A lysine stands on an exposed strand of KhpA, a bacterial RNA-binding protein from the Terrabacteria group, with a partly greasy helical surface close by. Here a 120-residue nanobody is modelled against that site. All structures and outcomes below are computational predictions; none comes from an assay.

The target: MEQLISYIVKSLVDNPEKVEITTENESEKVVIVRVVVDPSDLGKVIGKGGKIANSIRTIIKSASAKSGRRFIVKISE

The starting nanobody: QVKLQQSGGGLVQPGGSLRLSCAASESADGILSTGWYRQAPGNQRELVATIRGDGEKKYADSVKGRFTISRDNAKNTVYLQMNNLEPGDTAVYYCNLDVELPHGISVEYWGQGTQVTVSS

Predicted structure:
């Protein structure tokens, strides 16, 4: 999953070398997916009205549907 | 886009005081939390103090009773008052702003960092 999201995000930004994808368990049922990008690329990952970030969240939910865990997507500079 | 500009910091003797400021370039709707983290050389960034959007404050055990976090909403600025400073407080201090966007996505902003050095 992290590799897929990394590939997608790197295709969206001007500074792909600064992209970092991490996951961490906030609890047994909640996972934070942190997408770190260069500050100048923040808007490119969020997209108009948050549509791109929401598409990324939808992909994560689909890829993890069997886990039964909730995923929180955080875009970080 | 929100940009965080930090000010304050510097060199101070043990027992001294400093006040850190972190001004946001614009007001933000949907604030989930804001506050301060610090990182000493060779260590991971650690939480110092936060204010949640509902006003709840949290402090690291190591700073309780010595540090006070506050926010001035009119100035879009969060402050960290640091009293009775100890050499162990030496670190780069970063302000943080975590904001909720539409569709349940959050965005995390960071200030540039400011050095605090406590040395005799």
């Amino acid at each position: 999953m992290e590799q897929l999201i990394s590939y997608i995000v790197k295709s969206l930004v001007d500074n792909p070398e600064k992209v970092e994808i991490t996951t961490e368990n906030e609890s047994e049922k909640v996972v934070i997916v942190r997408v770190v990008v260069d500050p100048s690329d923040l808007g490119k990952v969020i997209g108009k009205g948050g549509k791109i970030a929401n598409s990324i969240r939808t992909i994560i939910k689909s890829a993890s549907a069997k886990s039964g865990r909730r995923f929180i997507v955080k875009i970080s500079e | 886009q929100v940009k965080l500009q930090q000010s304050g910091g510097g060199l101070v003797q043990p027992g001294g005081s400093l006040r850190l400021s972190c001004a946001a370039s614009e007001s933000a709707d949907g604030i989930l939390s804001t506050g301060w983290y610090r990182q000493a050389p060779g260590n991971q960034r650690e939480l110092v103090a936060t204010i949640r959007g509902d006003g709840e404050k949290k402090y690291a055990d190591s700073v309780k009773g010595r540090f006070t976090i506050s926010r001035d909403n009119a100035k879009n600025t969060v402050y960290l008052q640091m009293n009775n400073l100890e050499p162990g407080d030496t670190a780069v201090y970063y302000c943080n702003l975590d904001v909720e966007l539409p569709h349940g996505i959050s965005v995390e902003y960071w200030g540039q960092g400011t050095q605090v050095t406590v040395s005799s």

Numbering runs sequentially along each chain, without an antibody scheme. The lysine is the target's Lys74, and it forms a salt bridge with Asp98 in the binder's CDR3 loop. Further along that loop, Ser106 and Glu108 pair backbone to backbone with the target's strand, while Leu101, Ile105, Val107 and Tyr109 rest against its helices. Every substitution is in the binder, and each candidate is built from and compared with the reference, the best design so far.

Does binding survive p.Asp98Trp + p.His103Gln + p.Glu108Leu intact?

Prediction: No, it weakens sharply. In the reference, Asp98 and Glu108 pair with the target's Lys74 and Arg34, and His103 lies against its Asn54. The candidate has no reliable bound structure. Replacing both acids with hydrophobic groups beside positive charges is a plausible cause, though the three CDR3 changes cannot be separated.

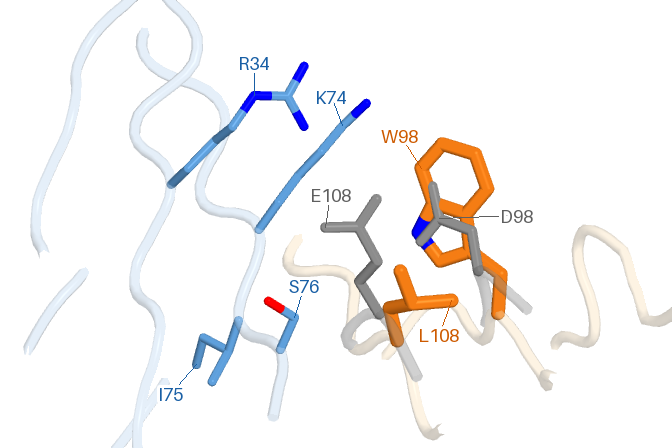
The binder's p.Glu108Leu and p.Asp98Trp near target Arg34 and Lys74, with old side chains gray, new ones orange and target residues blue. Each close-up shows one of several predicted models, with close polar atoms joined by dashes; the text follows the consensus of the predictions, so the two can differ.

Does p.Ser106Asp + p.Val107Met + p.Tyr109Lys disrupt the binder's association with the target?

Prediction: Yes, severely, and no convincing complex emerges. Ser106 pairs with the target's strand, Val107 contacts its Leu42 and Ile46, and Tyr109 covers its Leu42 and Glu77. A longer methionine and a charged lysine may fit that hydrophobic patch poorly.

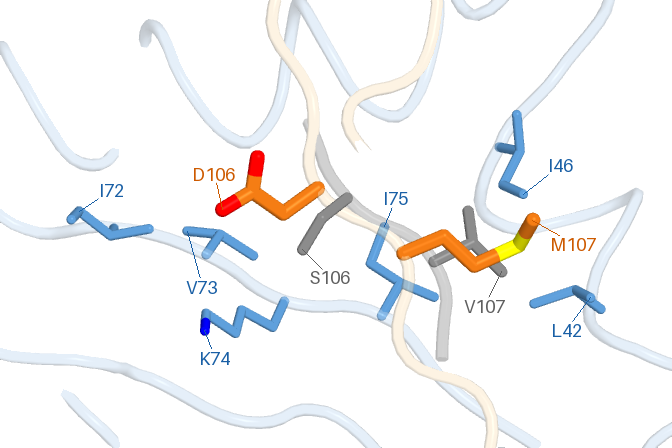
The p.Ser106Asp and p.Val107Met substitutions with target Leu42, Ile46 and Lys74.

Quick sanity check on p.Val107Leu + p.Glu108Trp: gain, loss, or wash?

Prediction: A large loss, with the binder's placement left uncertain. Leucine alters the shape offered to the target's Leu42 and Ile46, and tryptophan cannot reproduce the glutamate's salt bridge to Arg34. Either could contribute.

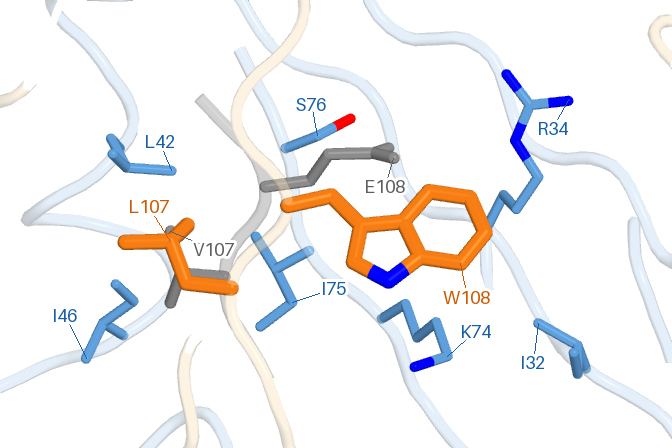
The p.Glu108Trp and p.Val107Leu substitutions with target Arg34, Leu42, Ile46 and Lys74.

Should p.Asp54Gly + p.Glu100Arg be avoided?

Prediction: Not necessarily; the pair is about neutral. Neither the binder's position 54 in CDR2 nor its position 100 in CDR3 keeps contact with the target, before or after, which probably explains why the charge changes matter so little.

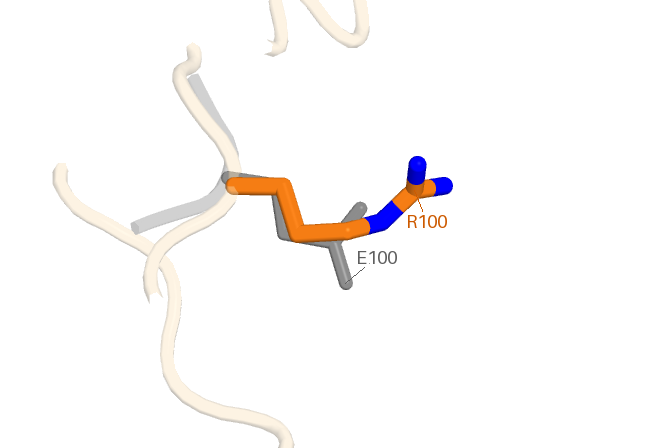
The p.Glu100Arg substitution, with no target residue near enough to draw.

Does p.Thr34Ile + p.Ile105Val reduce the binder's affinity for the target?

Prediction: No, it raises it. Ile105 sits against the target's Ala53, Asn54 and Arg57. Valine lets go of Asn54 and picks up Val73 and Ile75, suggesting that the shorter side chain settles more neatly between helix and strand. The binder's position 34, in CDR1, stays off the interface but could help indirectly. Both substitutions enter the reference.

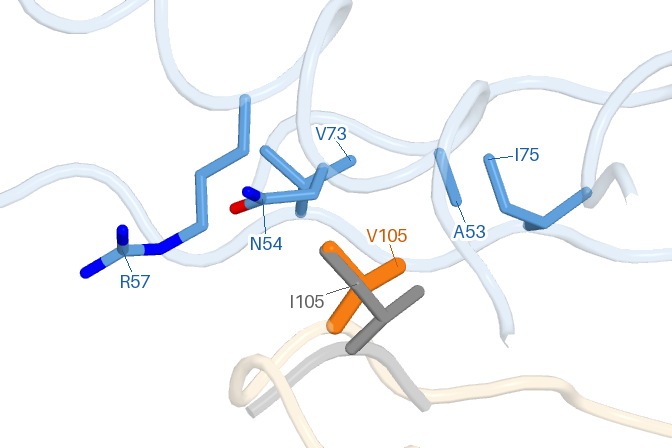
The p.Ile105Val substitution among target Ala53, Asn54, Arg57, Val73 and Ile75.

What's the effect of p.Glu100Arg + p.His103Glu on binding to the target?

Prediction: Neutral. Position 100 again makes no lasting contact. Glu103 trades the histidine's packing on the target's Asn54 for a backbone hydrogen bond to Arg57. The binder's Gly104 gains a backbone bond to Val73, but its Val105 slips off Val73 and Ile75, and its Gln1 loses a bond to Pro39. The changes appear to cancel.

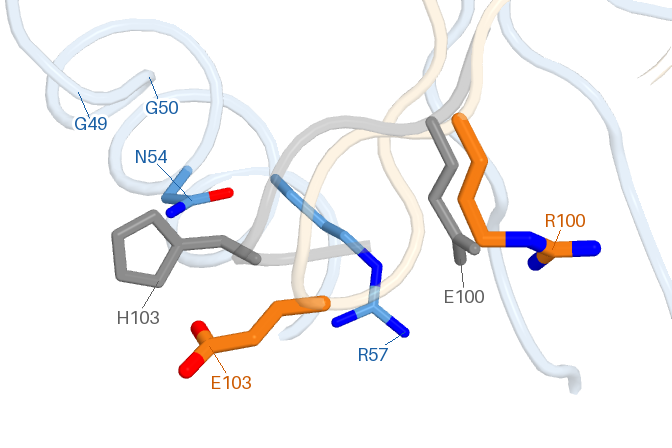
The p.His103Glu and p.Glu100Arg substitutions, with target Asn54 and Arg57.

Does binding survive p.Glu56Arg + p.Lys58Ile + p.His103Glu intact?

Prediction: Yes, essentially unchanged. The binder's CDR2 positions 56 and 58 stay clear of the target, and the contacts shift just as in the previous candidate. That points to Glu103 as the source of the rearrangement. The reference stands.

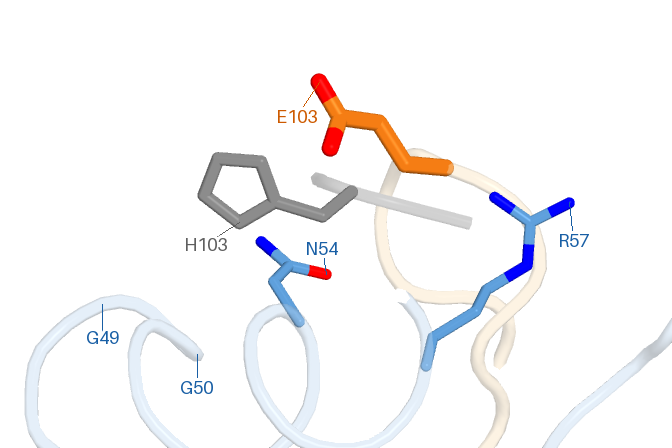
The p.His103Glu substitution beside target Asn54 and Arg57.

Does p.Ser106Ala + p.Tyr109Leu disrupt the binder's association with the target?

Prediction: Yes, badly; the model finds no dependable binding mode. Alanine lacks the hydroxyl with which Ser106 bonds to the target's Lys74 in this reference. Leucine is still hydrophobic, but may not replace the broad ring of Tyr109 over the target's Leu42 and Glu77.

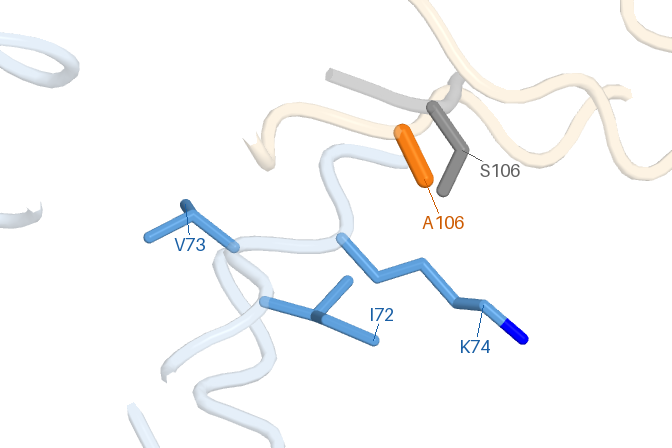
The p.Ser106Ala substitution beside target Ile72, Val73 and Lys74.

Quick sanity check on p.Pro102Val + p.Ser106Asp: gain, loss, or wash?

Prediction: Gain. Pro102 has no steady contact, whereas valine reaches the target's Ala53 and Arg57. Asp106 keeps the strand pairing and turns the hydrogen bond to Lys74 into a salt bridge. The binder's Leu101, Gly104 and Val105 also find new partners, though some other contacts fade. Both substitutions are carried forward. Since aspartate is tolerated here, its earlier failure more likely reflects the accompanying changes at 107 and 109.

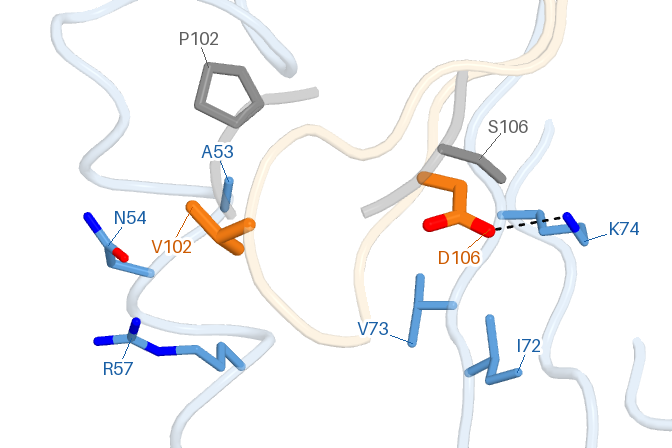
The p.Ser106Asp and p.Pro102Val substitutions with target Ala53, Arg57 and Lys74.

Should p.Leu101Phe + p.Glu108Phe be avoided?

Prediction: Yes, binding drops steeply, leaving no trustworthy complex. Leu101 fits against the target's Ile46 and Ala53, where a rigid ring may be awkward. Phenylalanine at 108 also removes the charge that pairs with the target's Arg34.

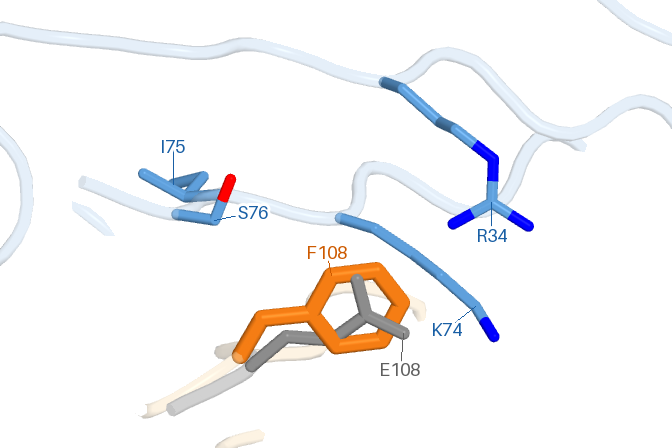
The p.Glu108Phe substitution near target Arg34, Lys74 and Ser76.

Does p.Leu101Lys + p.Val102Ser + p.Gly104Leu reduce the binder's affinity for the target?

Prediction: Yes, it reduces it. Lys101 holds the target's Ile46 but loses Ala53. Ser102 gives up Arg57 and hydrogen-bonds to Asn54, while Leu104 keeps its backbone bond and reaches the target's Lys61 and Arg70. These additions apparently do not repay the loss of hydrophobic side chains against the helices.

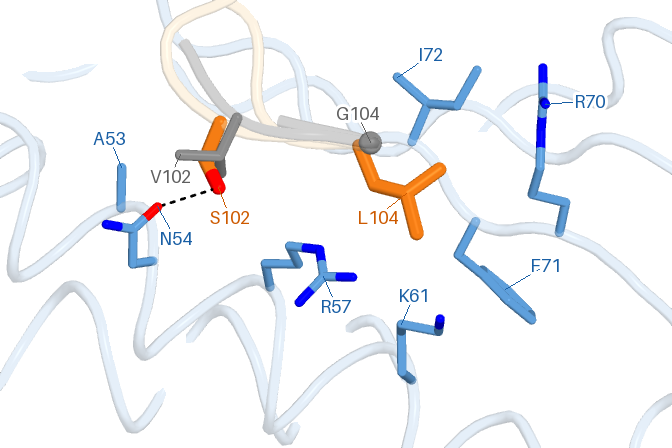
The p.Gly104Leu and p.Val102Ser substitutions with target Asn54, Arg57, Lys61 and Arg70.

What's the effect of p.Gly104Ser + p.Val105Ala + p.Glu108Arg on binding to the target?

Prediction: Negative, and strongly so. No bound arrangement is credible, so the chemistry is our only guide. Serine restricts the backbone where Gly104 bonds to the target's Val73. Alanine offers less than Val105 to Ala53, Ile56 and Arg57, and arginine at 108 brings a positive charge toward the target's Arg34 and Lys74.

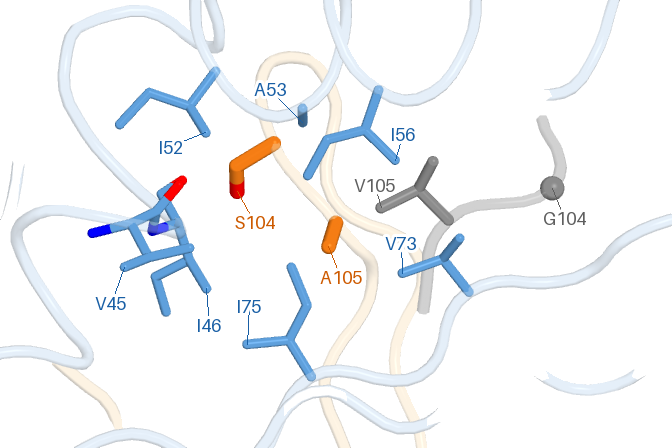
The p.Val105Ala and p.Gly104Ser substitutions laid onto the reference's pose, near target Ala53, Ile56 and Val73.

Does binding survive p.Asp98Asn + p.Glu108Asp intact?

Prediction: No, it weakens. Neutral Asn98 loses the salt bridge to the target's Lys74. Asp108 keeps its charge and its backbone bond to Ile75, but no longer engages Arg34 or Lys74, presumably because it is too short. Extra packing by the binder's Val105 and Val107 does not make up the difference.

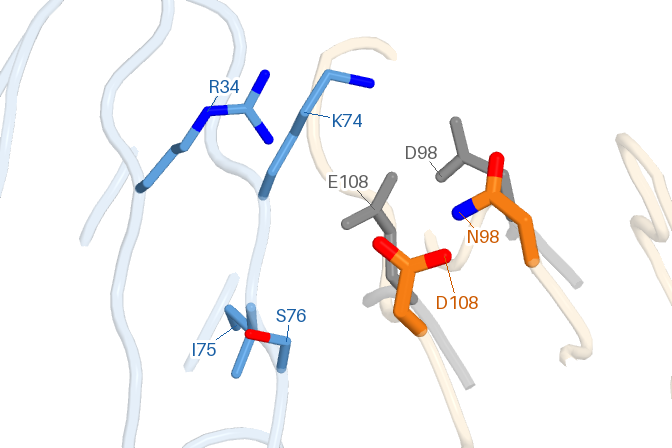
The p.Glu108Asp and p.Asp98Asn substitutions facing target Arg34 and Lys74.

Does p.Lys57Ile + p.His103Glu + p.Asp106Ser disrupt the binder's association with the target?

Prediction: No, association is promoted. The binder's position 57, in CDR2, stays away from the interface, and Glu103 only grazes the target's Arg57 and Ile60, as histidine does. Restoring Ser106 preserves the strand pairing but gives up its salt bridge to Lys74, while Val105 regains the target's Val73. The contacts do not clearly explain the gain, but they show that this bridge is dispensable. All three substitutions join the reference.

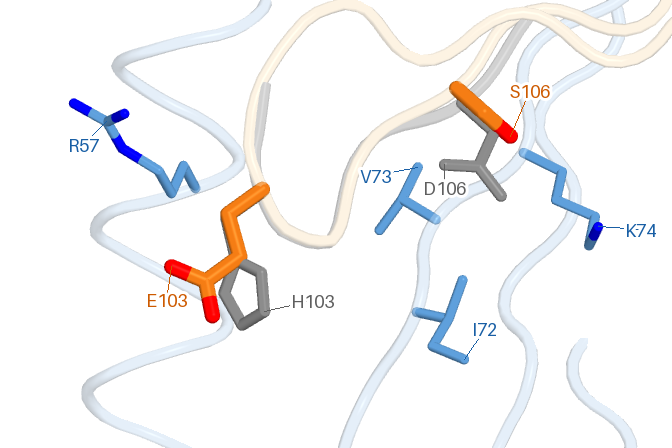
The p.Asp106Ser and p.His103Glu substitutions with target Arg57, Val73 and Lys74.

Quick sanity check on p.Asp98Glu + p.Val105Ile + p.Ser106Tyr: gain, loss, or wash?

Prediction: Loss. Glu98 still bridges to the target's Lys74, and Tyr106 adds packing on Ile72 and Lys74. However, Ile105 loses Ala53 and Ile56, and the binder's Leu101 and Val102 also leave Ala53. The loop seems less well seated on the helix, despite a new salt bridge from its Glu103 to the target's Arg70.

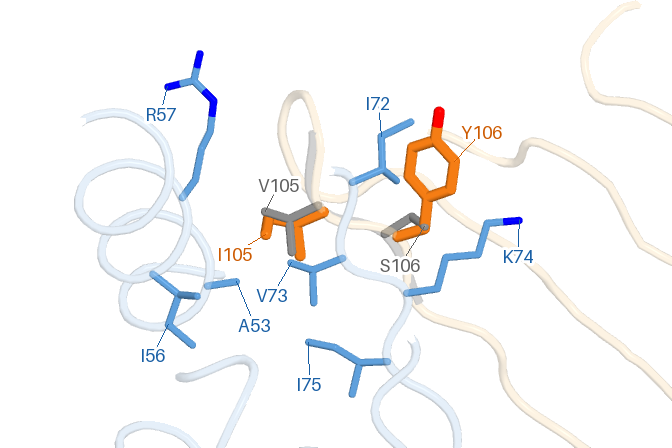
The p.Val105Ile and p.Ser106Tyr substitutions with target Ala53, Ile56, Ile72 and Lys74.

Should p.Asp98Glu + p.Leu101Phe + p.Tyr109Val be avoided?

Prediction: Yes, binding falls a long way. Glu98 retains the bridge to the target's Lys74, and Phe101 touches Ile46 and Ala53 just as leucine does. The clearest difference is that Val109 no longer reaches Leu42. The binder's Gln1 leaves Leu42 too, and its Lys3 loses a salt bridge to Glu77, so the tyrosine may help organize this whole corner.

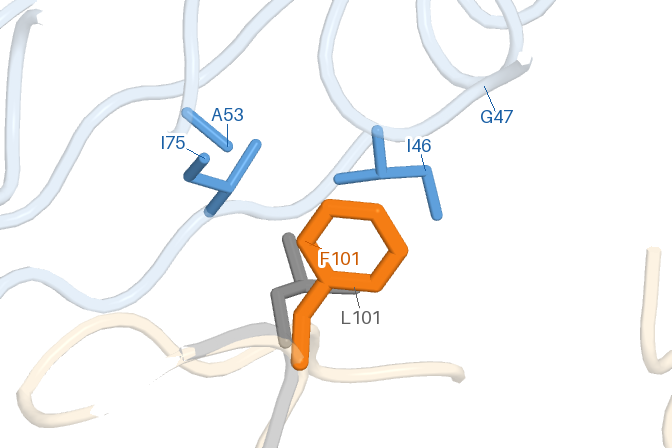
The p.Leu101Phe substitution beside target Ile46 and Ala53.

Does p.Ser106Tyr + p.Tyr109Arg reduce the binder's affinity for the target?

Prediction: Yes, by a wide margin. Tyr106 again lies on the target's Ile72 and Lys74, and Arg109 touches Leu42 while forming a new salt bridge with Glu77. Yet the binder's Gln1 and Lys3 lose those same partners, and its Leu101 leaves Ala53. Arginine may simply displace an existing bridge while covering Leu42 less well than a ring.

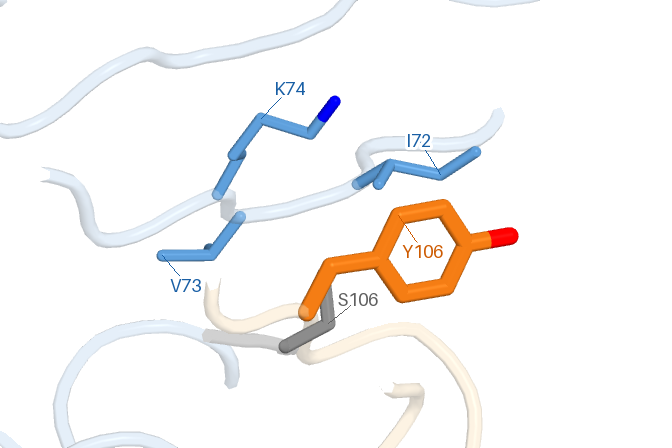
The p.Ser106Tyr substitution beside target Ile72, Val73 and Lys74.

What's the effect of p.Leu101Val + p.Val105Trp on binding to the target?

Prediction: Negative, by a lot. Val101 keeps the target's Ile46 but falls short of Ala53. Trp105 keeps all of valine's partners and adds Ile60 and Ile75, while the binder's Val102 moves from Arg57 to Asn54. Touching more residues need not mean fitting better, and the large ring probably crowds the space between helix and strand.

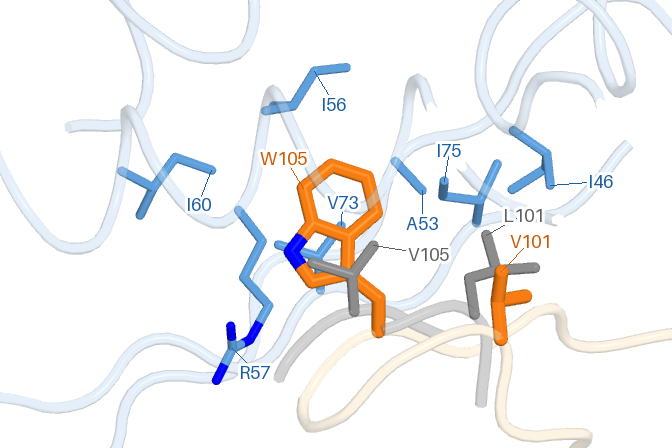
The p.Val105Trp and p.Leu101Val substitutions among target Ile46, Ala53, Ile56, Ile60 and Ile75.

Does binding survive p.Asp98Ile + p.Glu108Trp intact?

Prediction: No, it weakens. Ile98 drops its contact with the target's Lys74. Trp108 keeps the packing on Lys74 and the backbone bond to Ile75, but the bridge to Arg34 is gone, as is the one from the binder's Lys3 to Glu77. The loop can still dock without its acids at 98 and 108, which hints that the earlier collapses involving them also depended on the surrounding residues.

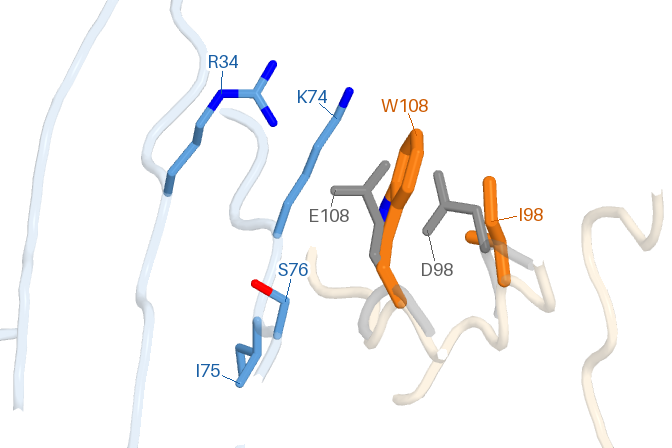
The p.Glu108Trp and p.Asp98Ile substitutions facing target Arg34 and Lys74.

The best design is therefore the current reference, which differs from the start by p.Thr34Ile + p.Lys57Ile + p.Pro102Val + p.His103Glu + p.Ile105Val. It has a confidently modelled interface and is predicted to bind far better than the starting nanobody.

Its sequence: QVKLQQSGGGLVQPGGSLRLSCAASESADGILSIGWYRQAPGNQRELVATIRGDGEIKYADSVKGRFTISRDNAKNTVYLQMNNLEPGDTAVYYCNLDVELVEGVSVEYWGQGTQVTVSS

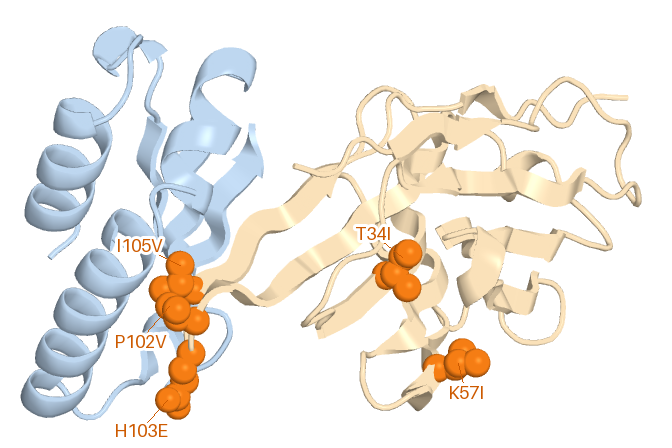
The final complex, with the target pale blue, the binder pale orange and side chains that differ from the start as orange spheres.

The predictions favor a CDR3 that runs along KhpA's exposed strand, with the backbone of Gly104, Ser106 and Glu108 bonding to the target's Val73 and Ile75. Serine and aspartate both serve at 106. The target's Lys74 and Arg34 are best met by Asp98 and a full-length Glu108, and every candidate that alters 108 fares worse.

Against the helices, the predictions favor moderately sized hydrophobic side chains: Leu101 on the target's Ile46 and Ala53, Val102 on Ala53 and Arg57, Val105 between helix and strand, and Val107 on Leu42 and Ile46. Tyr109 completes the cover over Leu42, supported by the framework's Gln1, while the binder's Lys3 pairs with the target's Glu77.

Because substitutions come in groups, the cautions are inferences. The modelling argues against removing either acid or shortening Glu108, replacing Tyr109 or Val107, moving away from leucine at 101, or putting bulky rings at 105 and 106. New contacts appear worthwhile only when the loop stays closely seated on both helix and strand.